# Fitting a nanobody to the helices of a MarR regulator

An aspartate projects from a helix of the target, one turn from a proline, placing a negative charge beside a nonpolar surface. The target is a MarR family transcriptional regulator from Neptuniibacter, and the binder is a 114-residue nanobody. All structures here are computed, so read every effect on binding as a prediction rather than a measurement.

Target sequence: MDQRLFFLLNMARHKVFHSVDAEAESRLGIPVTQVAALLFVAKQSGCLQKELGHALGLNKPAVSGLVGRMEKAGLIRKQQSAADGRGCNLFLDAKGEEVLPKIPTLLDELNSRLSEGFGQSELEVICRFLNTTISRF

Starting nanobody: QVQLVESGGGLVQVGGSLRLSCVVSGSISSDNLYGWYRQAPGKRREMVADILFDDLRIYAGSVKGRFTISRDNAKKTSYLQMNNVKPEDTGVYYCRLLWTPRYWGQGTQVTVSS

Predicted complex (target, then binder):
């Protein structure tokens, strides 16, 4: 059993991310980046594309490509800003509204799998370790 | 220790209203994300409503327009207002703190009678 905490954290993050992405593709038909974008647009209806890019940590070409693919898929729509002719506001579209209700439950099921095989006191220790690590660095 | 207790269930006439409550106790965040689920006899547990950050509310299609989810962060409580109830709303209702490692509670029974 590996006990090197830095390597364990990195490998765990990597494996969890790949699993979440695979489940998103399989069950929702979209990659995890599009899931994140849908949640942001749902929360910030009418947001600018650059705001989405900042939220997701994507540069301009990456967020532009993402938005284009999502628009073509019917997940989001652009609307020309009446106040700012330079930018477009992003909104959920019909497919996005269909997919959105499935997202919180999918993520909850995946999070529940992380806890399988551990008792509540063990999970409390694990959560304390992770939160302490986040606050320490 | 964190616990979730659902309450407010009971018998309600078709077309009537009922308000369910979910009280969280123990050491938790003040900014909880809640999900309500229900399970009819012989059926799988299904999502009913979620309330996420900034009061983003998401509903199953079968209850949209009839049910309203809300929360009171100070009381660590979520509410499910059920209006214009139908026979298919009969079942045991559960709440969850979304995206946390948590077990299901006992739930609260809702029975819709004609």

Numbering runs sequentially along each chain, not by an antibody scheme. Initially, the binder's CDR2 loop lies against target A42, K43, L100, P101 and P104, while CDR3 gathers around the aspartate, target D108. Each trial builds on the best design so far.

## CDR2 and CDR3 against the helices

What is D54E+L56N+Y59T likely to do to binding? Likely diminish it. Beforehand, binder D54 forms a salt bridge with target K43, binder L56 rests on target A42, and binder Y59 grazes target P101. The variant cannot be placed reliably, so its contacts are unknown, though polar asparagine may suit the alanine surface less than leucine does.

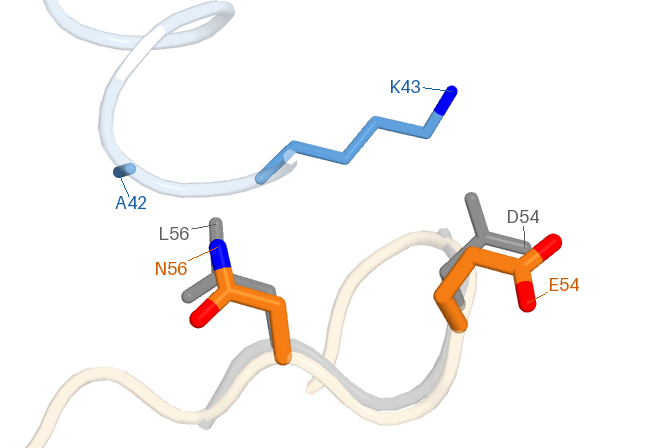
D54E+L56N laid onto the earlier pose, with old side chains gray, new ones orange, and target A42 and K43 blue. Only one of the repeated predictions is pictured each time, with dashes for its possible hydrogen bonds; a bond that most other predictions lack is treated as absent in the text.

Does predicted binding survive L98R+T100F intact? Yes, and it improves greatly, so both mutations are kept. Binder L98 merely lay against target D108; arginine forms a salt bridge there and hydrogen-bonds to the backbone of target P104. Binder T100 offered a backbone hydrogen bond to target N111, whereas phenylalanine spreads across target N111, S115, L123 and C127. Charge pairing and ring burial may both help, but the pose also shifts, and neither mutation is isolated.

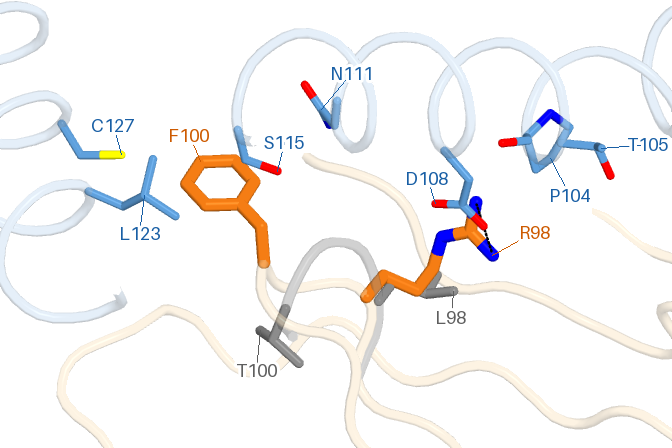
L98R+T100F, with the old binder laid onto the new pose, near target P104, D108, N111, S115, L123 and C127.

Does D54G+F100T compromise modelled binding? Yes, it does. Glycine loses the backbone hydrogen bond from binder D54 to target K43. Threonine only brushes target N111, giving up the ring's contacts with target S115, L123 and C127, and the pose moves again. Lost nonpolar packing is a plausible cause, although the glycine may contribute.

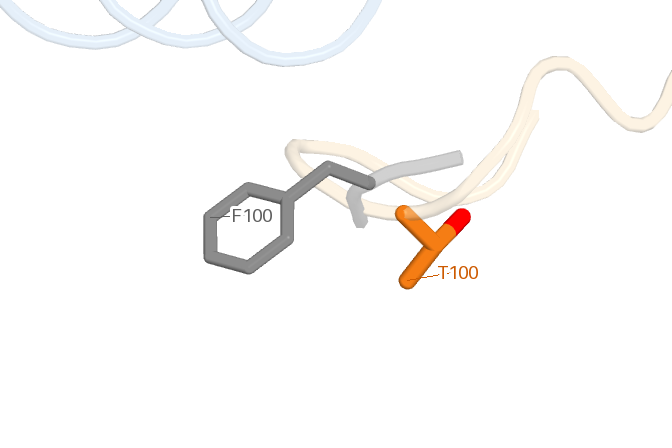
F100T, with the old binder laid onto the new pose.

Is L33N+W99Y+P101R predicted to bind more strongly than the best design so far? Yes, and it carries forward. Binder W99 has no lasting contact in the current pose, while tyrosine leans on target Q120 and hydrogen-bonds to target E124, a natural partner for its hydroxyl. Binder P101 sat against target Q120; arginine skims target F118, Q120 and L123. Binder position 33 has no stable partner either way. The tyrosine offers the clearest explanation, without proof.

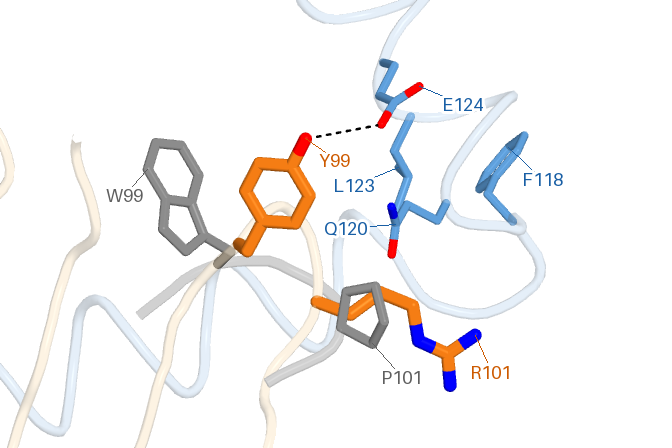
W99Y+P101R beside target F118, Q120, L123 and E124.

## The nonpolar patch and the central aspartate

What is I58M+R101V likely to do to binding? Likely diminish it sharply. Methionine retains the contacts of binder I58 with target L100 and P104 and adds target P101, while valine keeps only a light touch on target Q120. Elsewhere, binder R98 loses its hydrogen bonds to target S112 and the D108 backbone. Either mutation could be unsettling CDR3.

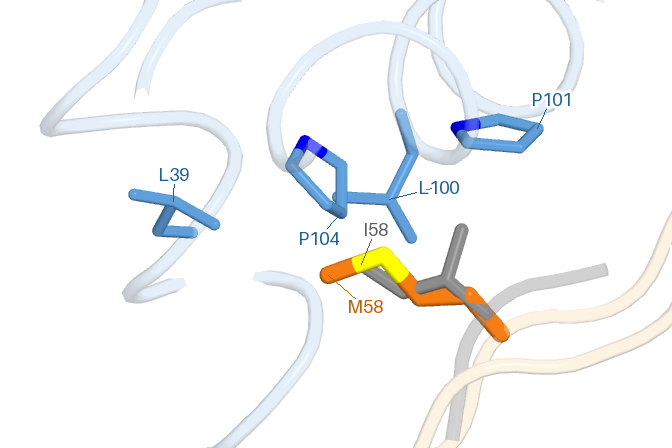
I58M among target L39, L100, P101 and P104.

Does computed binding survive S27Y+L56Y+I58V intact? No, it weakens greatly. Binder position 27 loses its faint contact with target Q120. Tyrosine at binder position 56 adds target L100 to A42 and K43, while the shorter valine at 58 trades target P104 for P101. Hydrogen bonds from binder D54 and R98 disappear, suggesting that the reshaped patch seats the nanobody less well.

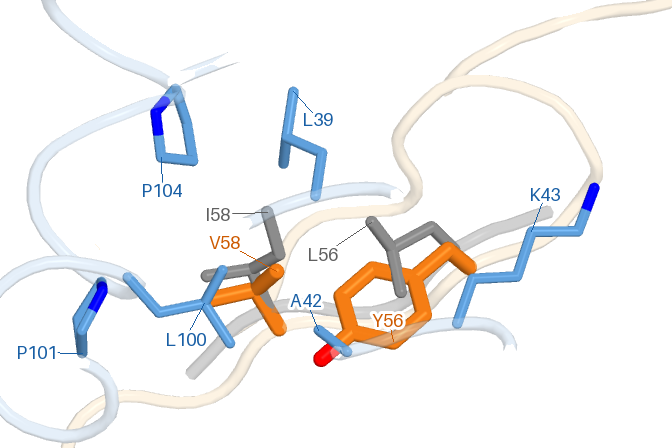
L56Y+I58V near target A42, K43, L100, P101 and P104.

Does R102E compromise predicted binding? Yes, it weakens it. Binder R102 lies against target D108 in a salt bridge, whereas glutamate finds no steady partner. Binder Y103 also loses its hydrogen bond to target Q120. This lone mutation suggests that negative charge is unwelcome beside the target's aspartate.

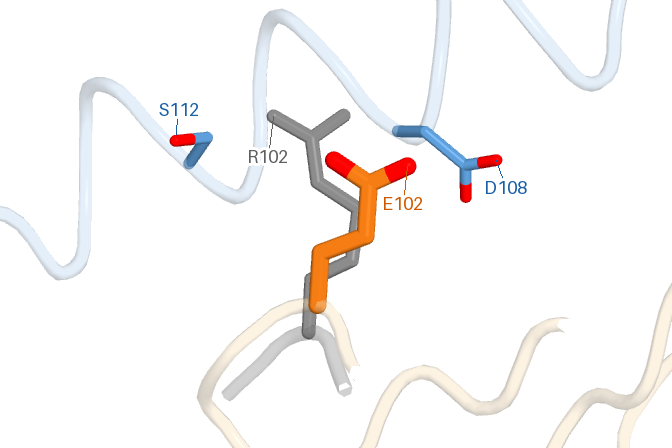
R102E with target D108 and S112.

Is I58Y+R96Y expected to be a stronger binder than the best design so far? No, a much weaker one. Binder I58 sat on target L100 and P104, and binder R96 paired with target D108. No dependable pose emerges for the variant. Tyrosine could crowd the first site and cannot supply the charge at the second.

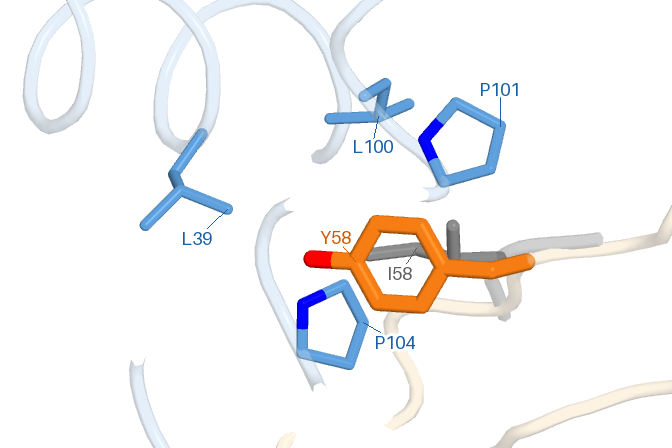
I58Y with target L39, L100, P101 and P104.

What is I58W+R98A+F100Y likely to do to binding? Likely diminish it severely. The variant's placement is uncertain, so only the old contacts offer clues. Tryptophan brings bulk to target L100 and P104, alanine cannot reproduce the arginine's bonds to target D108 and S112, and tyrosine adds a hydroxyl near target L123, E124 and C127. Any of these could hurt.

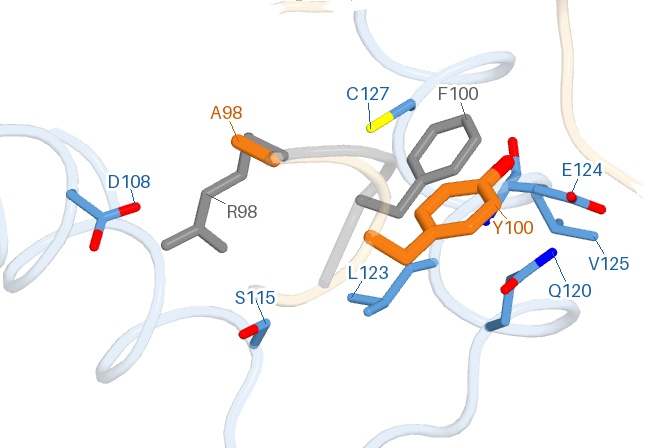
R98A+F100Y laid onto the earlier pose, near target D108, S115, L123, E124 and C127.

## Along the edges of CDR2 and the tip of CDR3

Does modelled binding survive Y59K+Y99L intact? No, it weakens. Binder position 59 grazes target P101 with either side chain. Leucine at binder position 99 gives up the tyrosine's contacts with target Q120 and E124, making a backbone hydrogen bond to target N111 instead. Binder R102 also loses its salt bridge, so the cost probably lies in CDR3.

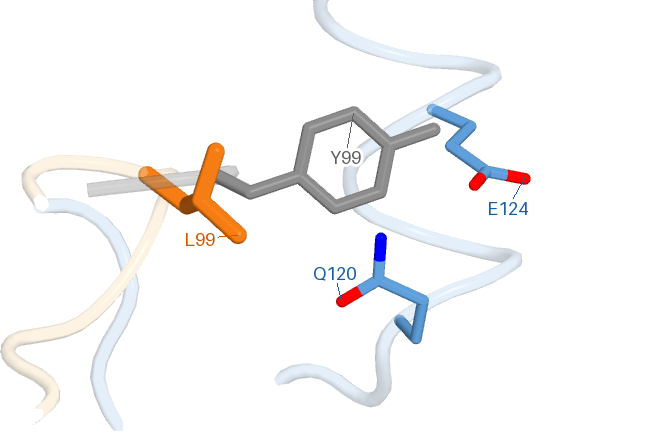
Y99L beside target Q120 and E124.

Does D50E compromise predicted binding? No, it roughly matches the best design so far, which stays unchanged. Both acids rest against target P104, and binder F100 gains contact with target Q120. The extra methylene appears to fit without offering a clear advantage.

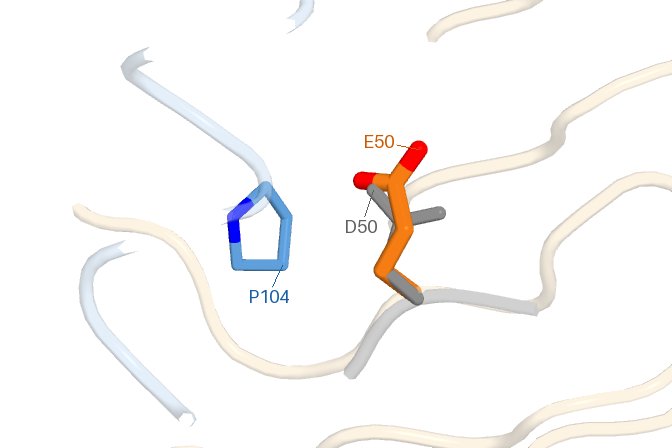
D50E next to target P104.

Is L56M computed to be a stronger binder? No, about equivalent, and it is not kept. Like leucine, methionine covers target A42 and K43, and it also reaches target L39. Polar contacts are exchanged elsewhere: binder D54 gains a salt bridge while binder R102 loses one. Either nonpolar side chain seems adequate here.

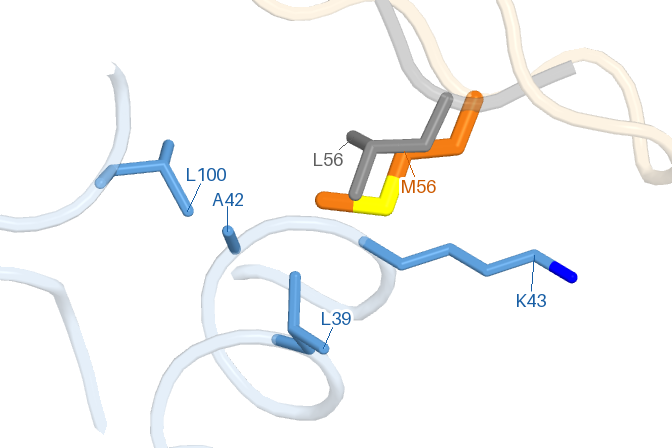
L56M with target L39, A42, K43 and L100.

What is Y99H likely to do to binding? Likely diminish it. Histidine only brushes target Q120 and lacks the tyrosine's hydrogen bond to target E124, while binder F100 also loses contact with that glutamate. With no other mutation present, the result supports a role for the tyrosine's longer reach and hydroxyl.

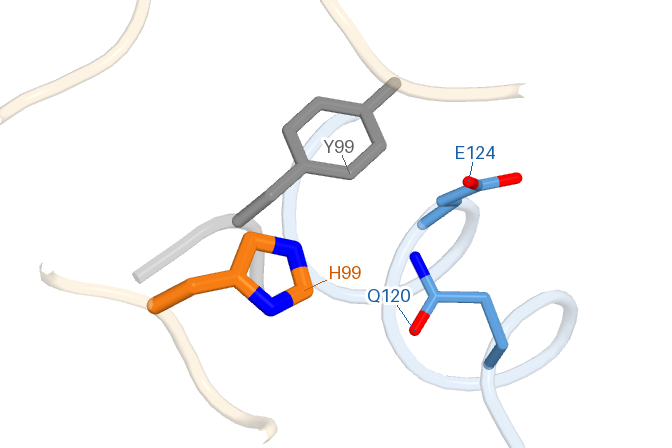
Y99H beside target Q120 and E124.

Does predicted binding survive R98L+F100S intact? No, it weakens. Leucine scarcely meets target D108, where arginine made a salt bridge. Serine abandons the phenylalanine's surface on target L123, E124 and C127 for a glancing contact with target Q120. As with threonine earlier, a small polar residue may leave that surface uncovered, though both trials include a second mutation.

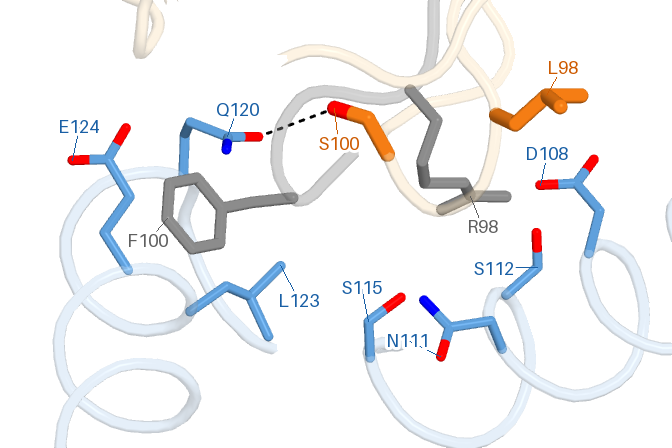
R98L+F100S near target D108, N111, S112, Q120, L123 and E124.

Does Y34F+R98M compromise modelled binding? No, it is an improvement, and both mutations stay. Binder position 34 makes no lasting target contact before or after. Methionine gives up the arginine's salt bridge and hydrogen bonds but lies along target D108 and N111. Binder Y37 gains a hydrogen bond to target T105, although binder D50 now sits near the like charge of target D108. These contacts do not fully explain the gain, but positive charge at binder position 98 appears dispensable.

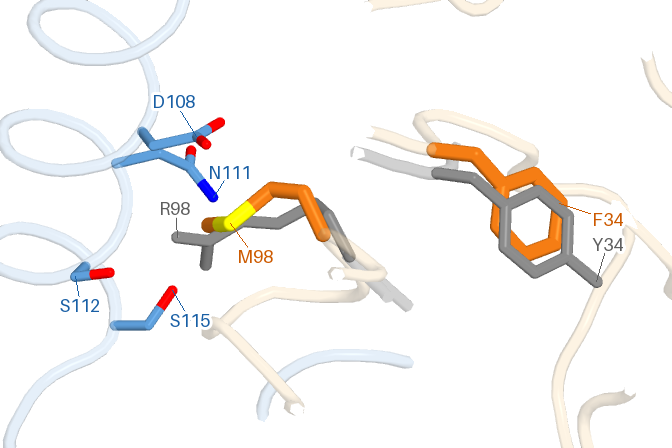
Y34F+R98M with target D108, N111, S112 and S115.

## The surface facing CDR2

Is I58Y+Y99K predicted to bind more strongly than the best design so far? No, far more weakly. Binder I58 covered target L100, P101 and P104, and binder Y99 engaged target Q120 and E124. The variant has no trustworthy pose, as with the earlier tyrosine at binder position 58. Crowding is plausible, but replacing binder Y99 can be costly by itself.

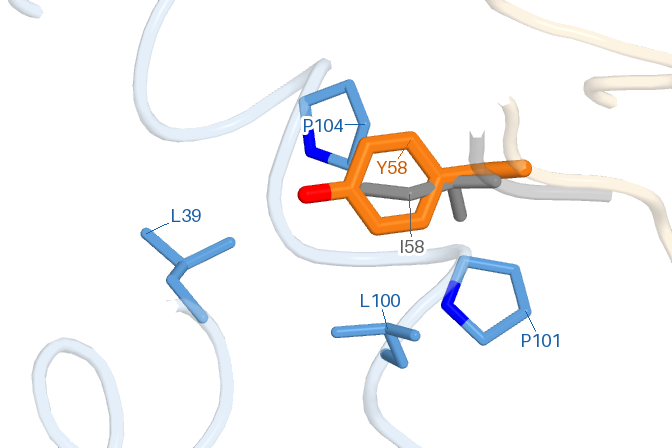
I58Y among target L39, L100, P101 and P104.

What is L52M likely to do to binding? Likely enhance it, so it is retained. Binder L52 has no steady contact, whereas methionine just reaches target L39 and L107. Binder R102 gains a salt bridge to target E109, and binder L56 leaves target L39. The flexible chain may fit the leucines better, though such light contact is only a partial explanation.

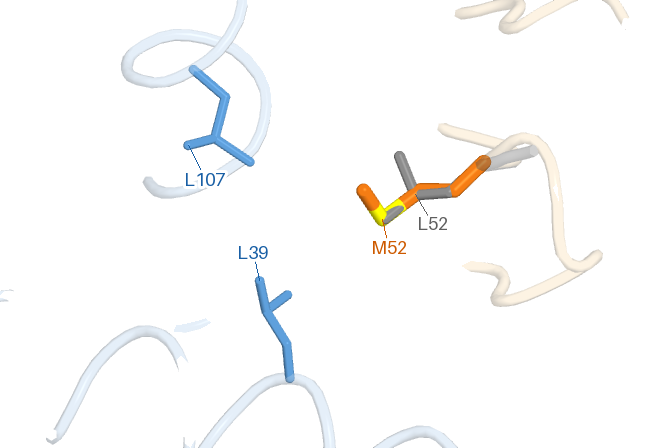
L52M near target L39 and L107.

Does computed binding survive D54Y+D55Y intact? No, it weakens. Binder position 54 loses its backbone hydrogen bond to target K43. Binder position 55, which grazed that lysine, now merely skims it and target Q44. Binder Y99 also loses its bond to target E124. The rings apparently offer too little to replace acids beside a positive charge.

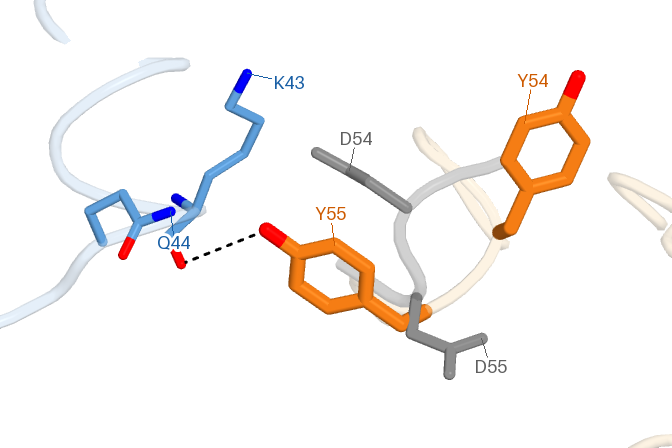
D54Y+D55Y beside target K43 and Q44.

## The whole interface

The best design overall carries L33N+Y34F+L52M+L98M+W99Y+T100F+P101R relative to the start. It is predicted to bind far better, with a confidently modelled interface.

Final nanobody: QVQLVESGGGLVQVGGSLRLSCVVSGSISSDNNFGWYRQAPGKRREMVADIMFDDLRIYAGSVKGRFTISRDNAKKTSYLQMNNVKPEDTGVYYCRLMYFRRYWGQGTQVTVSS

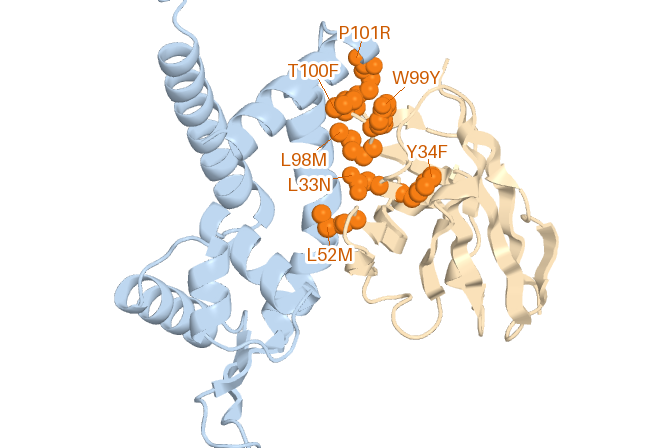
The final complex, with the target pale blue, the binder pale orange, and side chains that differ from the start as orange spheres.

In the binder's CDR3, the predictions favor phenylalanine at 100 over target L123, E124 and C127, and tyrosine at 99 reaching target Q120 and E124. They favor arginines at binder positions 96 and 102 near target D108 and E109, with a long side chain at binder position 98 that need not be charged.

In CDR2, they favor keeping binder I58 on target L100, P101 and P104, and binder D54 beside target K43. Methionine is preferred to leucine at binder position 52, while either serves at 56.

The clearest things to avoid in the binder are glutamate at 102 and histidine at 99, each predicted to weaken binding on its own. Aromatic residues at 58, small polar residues at 100 and replacements for D54 also fare poorly, though always alongside other mutations.